# Side-chain swaps in a minibinder against a Hyellaceae thioredoxin

The binder covers a patch of Hyellaceae thioredoxin formed by a short helical stretch and neighbouring loops. This surface offers a tryptophan, a phenylalanine, adjacent aspartates and several basic side chains.

Target sequence: MFSNVNEETFLEEVLQSSQPVLVHFWAPWCGLCRMIDPMLEQLQKSLDKPIKLVSINADDNFKLANAYRLRSLPTLLFFKDGSIQKRLDNFQGRDGVFSTIQHLIQQNQRVSG

Starting 74-residue minibinder: NEEEKKKARELLEKLLEEEGEMVEKGVPKEEIKEFIERVKKIVSKLASKGLLSQEFVIFGYRVMGEVLEKIEKQ

The two are predicted to dock like this:
């Protein structure tokens, strides 16, 4: 389940979250972006500990897009304790997206307990 | 086609330059905001047709966001 986040709620929902947060930057013109949220929701059902899923429309949040220096969409940022742990962008299709995200999340659930 | 892509890029470049000129000329900020909303819609439409690269669309976001930040002081 994704929380829609904007420039007014980003601090509270992402930077101050007690849970790890996976942020998905998207835009209406981005076709691959449409597959990301369902894929992430499906992945979360298989996790022992859920993570917070957040979506941000870059087309409506220019300051956030600039702050994180987006170069392409989708862009996924994994936050833990208010700092970026991993950045995933420049996807070349959906085949590697699921496994890459799954690996990232599982590593972070094991490493610091 | 490539000619349509070139025209789309040139249109966006012109629109982004125009909003910067509006700021320099002291155009009221509400008029600049309205112009940026129209540019946003044009960019989204062109991008949806495949006429703009993602990199250029995101460059446009950067320029529009910088202008919005500048005019918030007015």
């Amino acid at each position: 389940m994704f929380s829609n986040v904007n420039e007014e709620t980003f601090l509270e929902e992402v930077l101050q979250s007690s849970q790890p947060v996976l942020v998905h930057f998207w835009a209406p013109w981005c076709g691959l972006c449409r597959m990301i949220d369902p894929m992430l929701e499906q992945l979360q059902k298989s996790l022992d500990k859920p993570i917070k899923l957040v979506s941000i429309n870059a087309d409506d949040n220019f300051k956030l897009a600039n702050a994180y220096r987006l170069r392409s969409l989708p862009t996924l940022l994994f936050f833990k304790d208010g700092s970026i742990q991993k950045r995933l962008d420049n996807f070349q299709g959906r085949d590697g997206v699921f496994s890459t995200i799954q690996h990232l999340i599982q590593q972070n659930q094991r490493v610091s307990g | 086609n490539e000619e349509e892509k070139k025209k789309a890029r040139e249109l966006l470049e012109k629109l982004l330059e125009e909003e910067g000129e509006m700021v320099e000329k002291g155009v009221p900020k509400e008029e600049i905001k309205e112009f940026i909303e129209r540019v946003k819609k044009i960019v989204s439409k062109l991008a949806s047709k495949g006429l703009l690269s993602q990199e250029f669309v995101i460059f446009g976001y950067r320029v529009m966001g910088e202008v919005l930040e500048k005019i918030e002081k007015q």

All structures and binding outcomes here come from computation, not from experiment.

Binder helix 3 supplies most of the starting interface, running from target W29 and the target loop around S72 to target F62 and K63. Binder helix 2 lies beside target D59 and D60. Each candidate is made from the parent, the best design so far, and every swap is in the binder.

## 1. Q54→N, V57→I, Y61→L

Q54→N, V57→I and Y61→L on the target: probable severe impairment. In the parent, all three helix 3 positions touch target W29. Binder Q54 also hydrogen-bonds to the backbone of target L73, and binder Y61 to target W29 and D59. The candidate cannot be placed reliably. A shorter amide and a missing hydroxyl could break those bonds, but no swap is isolated.

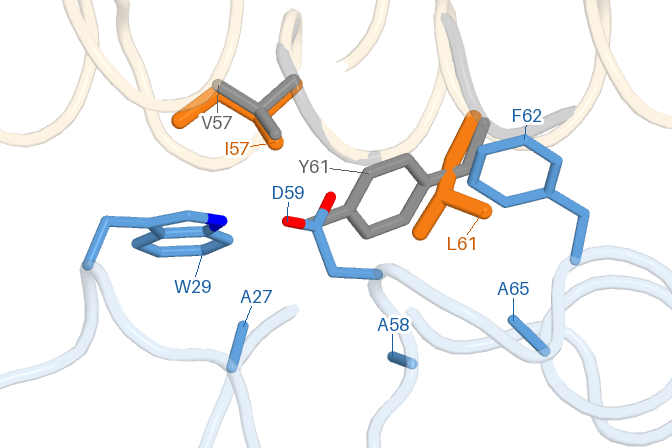
Y61→L and V57→I laid onto the parent's pose near target W29, D59 and F62, with old side chains gray, new ones orange and target residues blue. Dashes in these pictures mark polar contacts in a single prediction; some don't hold up in repeat predictions, and the text doesn't count them.

## 2. E4→A, S48→M, E69→T

The E4→A, S48→M, E69→T mutant looks like an improvement in predicted binding. On helix 2, binder S48 only grazes target W29, whereas the longer, nonpolar methionine rests against target P28 and W29. Binder T69 largely gives up the glutamate's contact with target K63, and position 4 has no lasting target contact either way. Added hydrophobic packing is a plausible cause, though unproven. All three swaps carry forward.

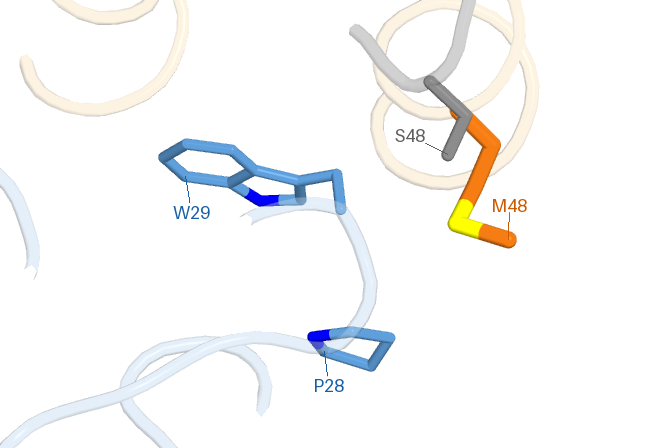
S48→M beside target P28 and W29.

## 3. S44→R, A47→I, R62→D

Introduced into the binder, S44→R, A47→I and R62→D give a predicted affinity that is improved. Binder R44 replaces a hydrogen bond to target D59 with salt bridges to D59 and D60, while binder I47 sets a larger side chain against target W29. Binder D62 turns a like-charge approach to target R69 into a salt bridge.

Elsewhere, binder I36 reaches target F62 and binder I58 reaches target W29 and L73, while binder M48 and Q54 lose their packing against target W29 and S72, respectively. Each swap looks chemically sensible, but this comparison cannot divide the credit. The candidate becomes the parent.

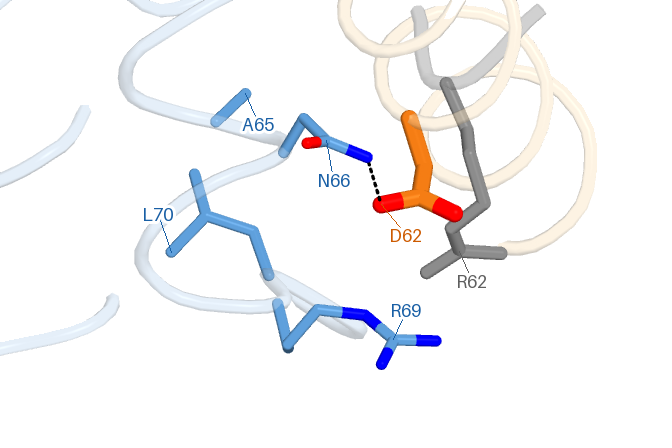
R62→D beside target N66, R69 and L70.

## 4. I47→E, I58→L, Y61→L

Against the target, I47→E, I58→L and Y61→L make for a much worse predicted binder. No dependable binding geometry emerges. In the parent, all three positions lie against target W29, so a charge beside that ring and the loss of the tyrosine's hydrogen bonds are both reasonable suspects. The parent stands.

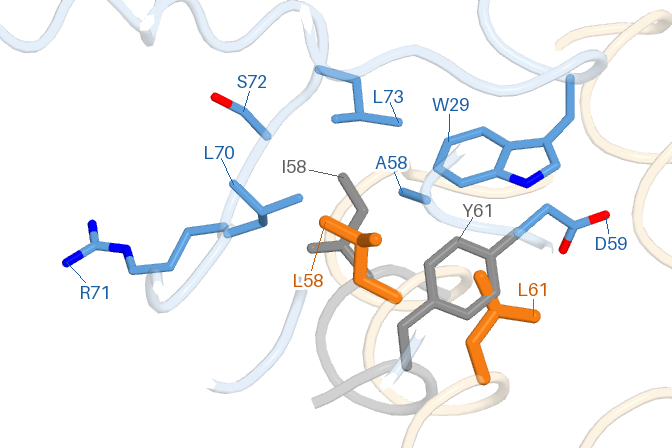
I58→L and Y61→L among target W29, D59 and the L70 to L73 loop.

## 5. I58→S, Y61→N, D62→S

The binder is modified through I58→S, Y61→N and D62→S, and its computed affinity falls steeply. The candidate's position on the target is uncertain. Small polar residues probably cannot replace the packing of binder I58 along target L70 to L73, or of binder Y61 against target W29 and F62. Serine also lacks the charge to pair with target R69.

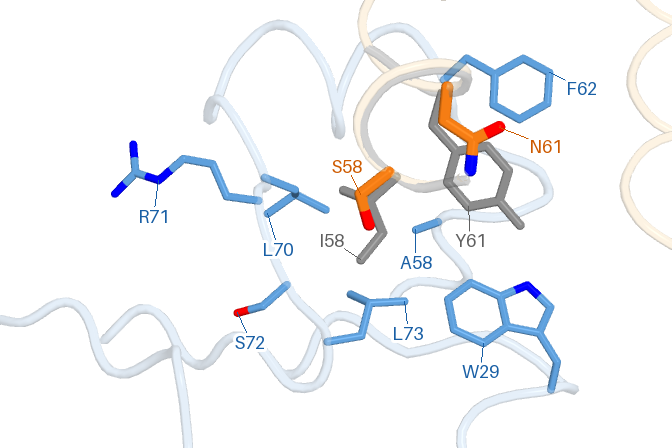
Y61→N and I58→S laid onto the parent's pose near target W29, F62 and L73.

## 6. K40→E, D62→A, E66→H

In terms of predicted binding, K40→E, D62→A and E66→H are a large step backward from the parent. There, binder K40 pairs with target D60 and binder D62 with target R69, while binder E66 only brushes target N66. The candidate yields no trustworthy complex. Neither new residue can keep its salt bridge, and glutamate at position 40 may also repel target D60.

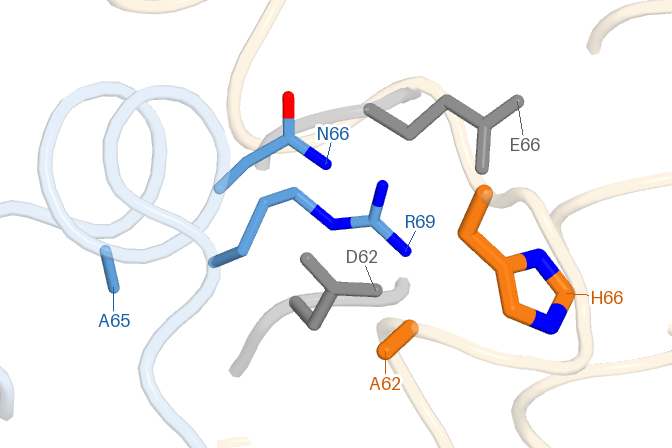
D62→A and E66→H laid onto the parent's pose near target N66 and R69.

## 7. Y61→M

Y61→M on the target: a large predicted impairment. Methionine still lies against target W29, A58 and F62, but the hydrogen bonds to W29 and D59 disappear, as does the packing against D59. Binder I58 also loses target L73. This lone swap suggests that nonpolar bulk is insufficient here, and that the site favors tyrosine's flat ring, its hydroxyl or both.

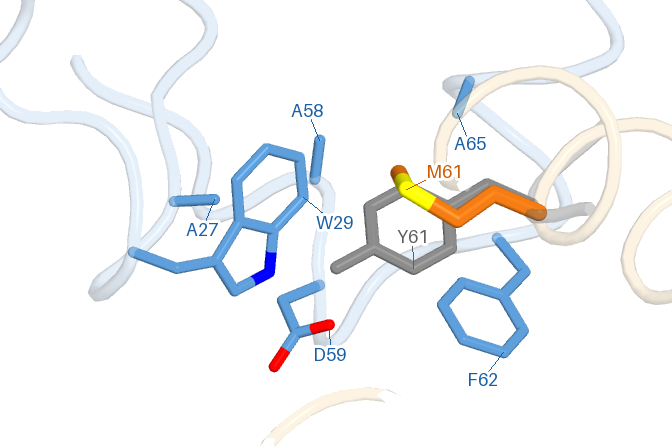
Y61→M among target W29, A58, D59 and F62.

## 8. R44→Q, L68→M, E72→N

The R44→Q, L68→M, E72→N mutant looks like a major step backward in modelled binding. In the parent, binder R44 pairs with target D59 and D60, binder E72 pairs with target K63, and binder L68 leans on target F62 and K63. The new contacts cannot be assigned with confidence, but exchanging complementary charges for neutral amides may account for the decline.

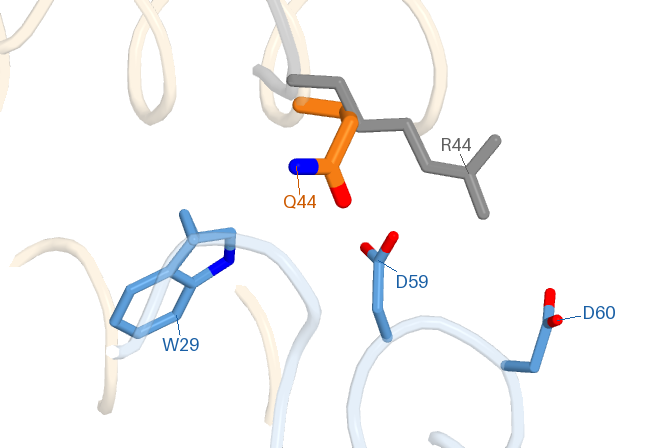
R44→Q laid onto the parent's pose near target W29, D59 and D60.

## 9. R44→F, G65→I, E72→Q

Introduced together, R44→F, G65→I and E72→Q give an expected affinity that is badly compromised. The same binder charges are removed, and again no clear arrangement results. Binder G65 sits just within reach of target F62, K63 and N66, so a branched side chain there may also hold helix 3 away from the surface.

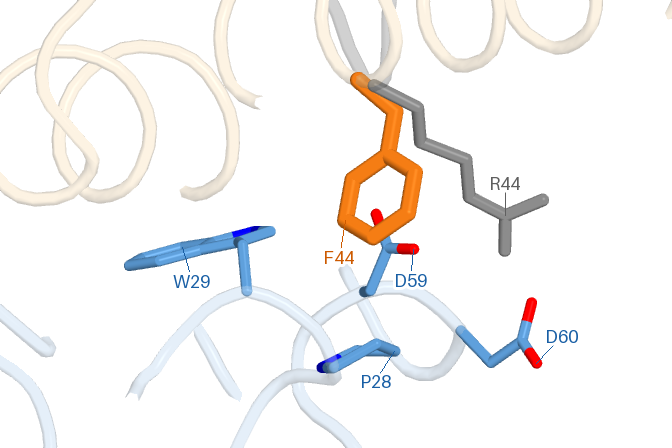
R44→F laid onto the parent's pose near target W29, D59 and D60.

## 10. R44→K, M64→I, E66→Y

Against the target, R44→K, M64→I and E66→Y are predicted to make a far worse binder. Lysine keeps the positive charge yet forms no persistent contact, losing the salt bridges to target D59 and D60. Binder I64 still meets target F62, binder Y66 remains marginal to target N66, and binder I58 loses target S72. Arginine's reach and broad guanidinium group may therefore matter beyond its charge, although the other swaps could contribute.

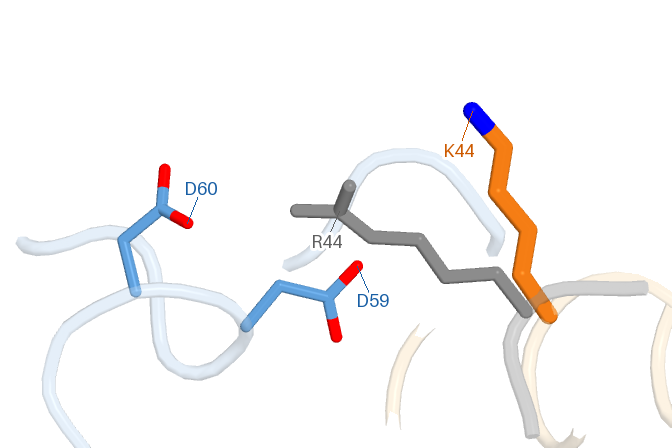
R44→K beside target D59 and D60.

## 11. D62→R

It is through D62→R alone that the binder is modified, and its predicted affinity rises. The restored arginine gives up the salt bridge to target R69 and the hydrogen bonds to target N66. Instead it lies along both residues and hydrogen-bonds to the backbone of target L70, while binder Q54 regains target S72.

These contacts apparently outweigh the nearby like charge. The gain in candidate 3 thus seems to come from S44→R, A47→I or both, despite R62→D. This candidate becomes the parent.

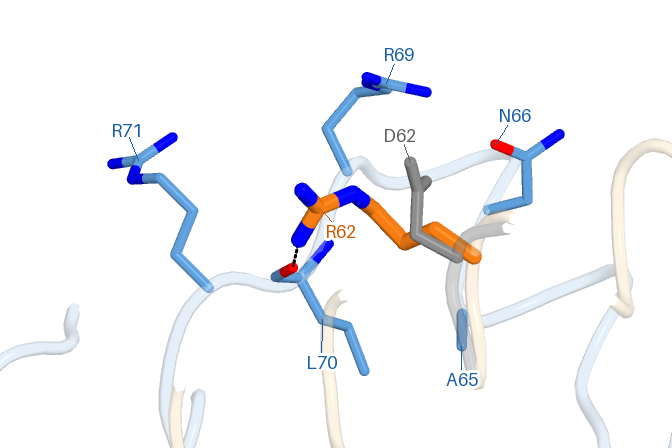
D62→R beside target N66, R69 and L70.

## 12. Y61→A

In terms of computed binding, Y61→A is a step backward from the parent. Alanine retains contact with target F62 but loses W29, A58 and D59, and binder Q54 slips off target S72. As with methionine, the missing ring and hydroxyl are the likely cause. The contacts do not explain why alanine costs less, and the two swaps have different parents.

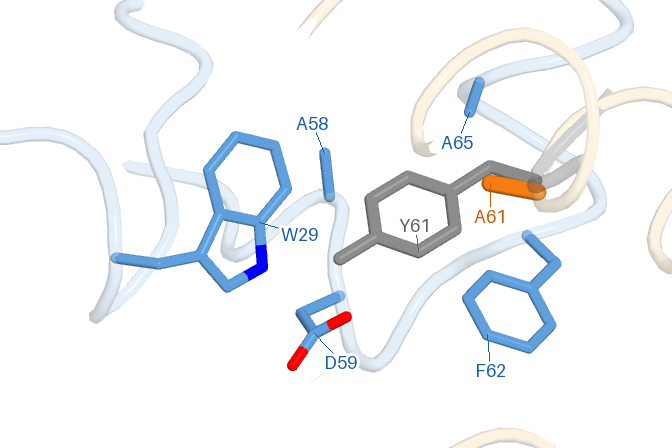
Y61→A among target W29, A58, D59 and F62.

## 13. I36→L, L68→W, E72→F

I36→L, L68→W and E72→F on the target: a severe impairment is expected. Binder L36 keeps target F62, but binder W68 meets only target K63, and binder F72 cannot form the salt bridge to that lysine. On helix 2, binder K40 loses target F62, binder R44 loses target D59, and binder E37 approaches the like-charged target D60. Binder R62 gains packing against target L70, but the bulky aromatics may unsettle the wider fit.

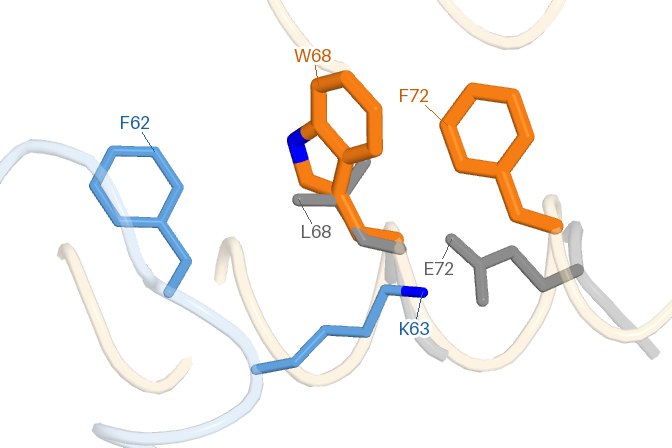
L68→W and E72→F beside target F62 and K63.

## 14. I58→L

The I58→L mutant looks like a wash in predicted binding. Leucine covers the same target residues, W29 and L70 to L73, so either aliphatic shape seems to serve. Binder R44 loses its packing against target D59 and its salt bridge to target D60 without evident cost. By inference, the decline in candidate 4 stems mainly from its other swaps. The parent keeps I58.

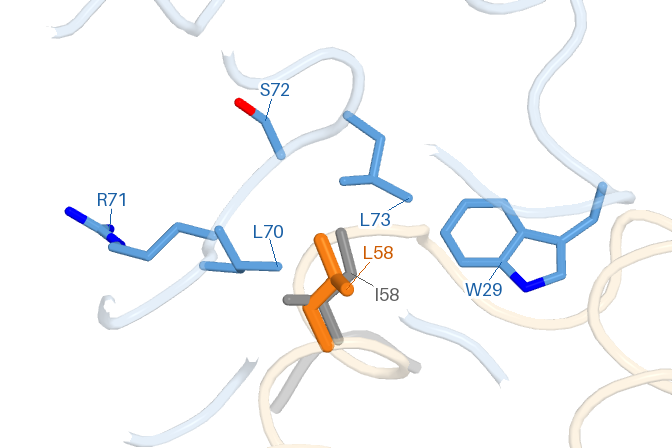
I58→L against target W29 and the L70 to L73 loop.

## 15. V57→R, G65→L, L68→N

Introduced into the binder, V57→R, G65→L and L68→N give a modelled affinity that is heavily compromised. With no reliable placement, only the parent's contacts offer clues. Polar groups replace the nonpolar binder V57, at target W29, and binder L68, at target F62 and K63, while leucine may crowd the space around position 65.

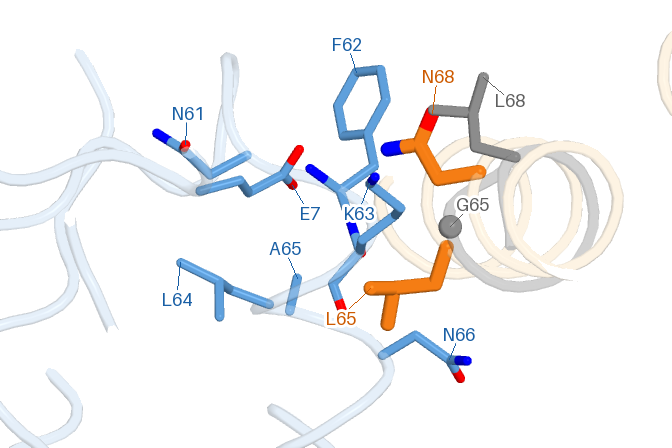
G65→L and L68→N laid onto the parent's pose near target F62, K63 and N66.

## 16. R44→S, Y61→L, T69→E

Against the target, R44→S, Y61→L and T69→E make for a far poorer binder in the prediction. How it sits is unresolved. Binder S44 and E69 both occur in the starting design, which casts suspicion on Y61→L. However, removing the arginine and tyrosine together takes away the parent's polar partners for target D59, and the losses may compound.

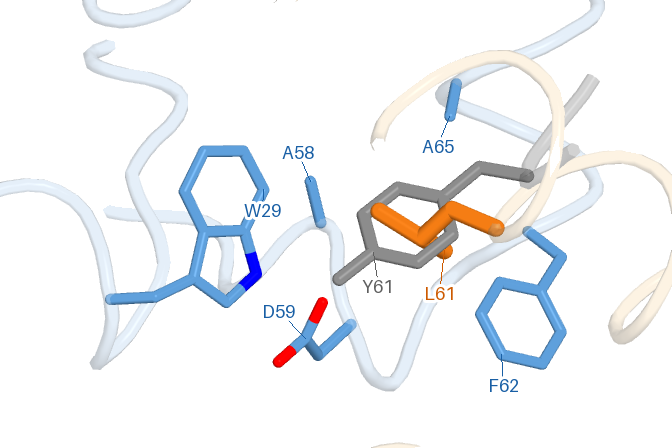
Y61→L among target W29, A58, D59 and F62.

## 17. Q54→Y, G65→V, T69→W

The binder is modified through Q54→Y, G65→V and T69→W, and its expected affinity falls sharply. Every swap adds bulk, and no well-defined complex results. Tyrosine may forfeit the hydrogen bond from binder Q54 to the backbone of target L73, while valine and tryptophan may crowd the region around target K63. The parent stands.

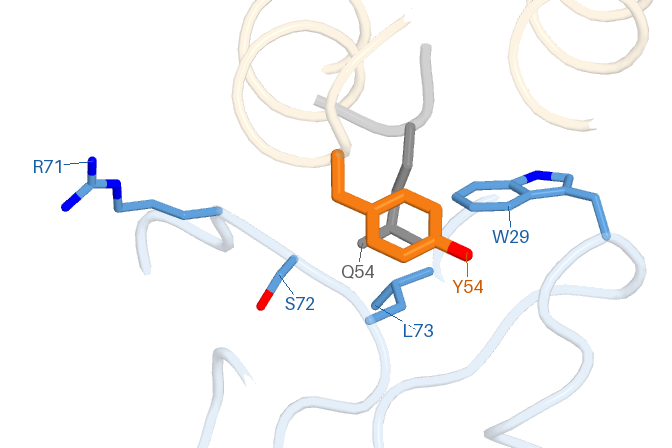
Q54→Y beside target W29, S72 and L73.

## What this target wants from a binder

The best design is candidate 11, carrying E4→A, S44→R, A47→I, S48→M and E69→T. It is predicted to bind far better than the starting design, with a confidently modelled interface.

Final sequence: NEEAKKKARELLEKLLEEEGEMVEKGVPKEEIKEFIERVKKIVRKLIMKGLLSQEFVIFGYRVMGEVLTKIEKQ

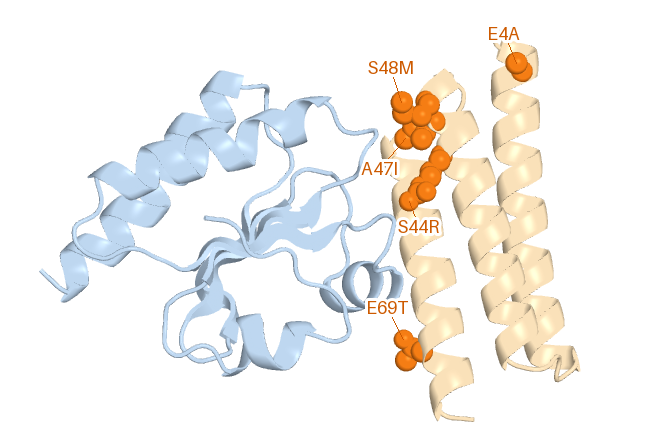
The whole final complex, with the target pale blue, the binder pale orange and side chains that differ from the start as orange spheres.

The predictions favor tyrosine at binder position 61, spanning target W29 and F62 and hydrogen-bonding to target W29 and D59. They prefer arginine to aspartate at position 62, despite nearby target R69, and accept isoleucine or leucine at position 58. Single swaps support each of these preferences.

Grouped swaps and modelled contacts support the rest less directly. They favor nonpolar binder residues at 47, 48 and 57 around target W29, and at 36, 64 and 68 around target F62. Alongside these, binder K40 and R44 complement the target's aspartates, binder E72 pairs with target K63, and binder Q54 bonds to the backbone of target L73.

The predictions argue against replacing binder Y61 and, more tentatively, against removing those charges, substituting even lysine for binder R44, enlarging binder G65, or placing large aromatics at binder positions 68 and 72.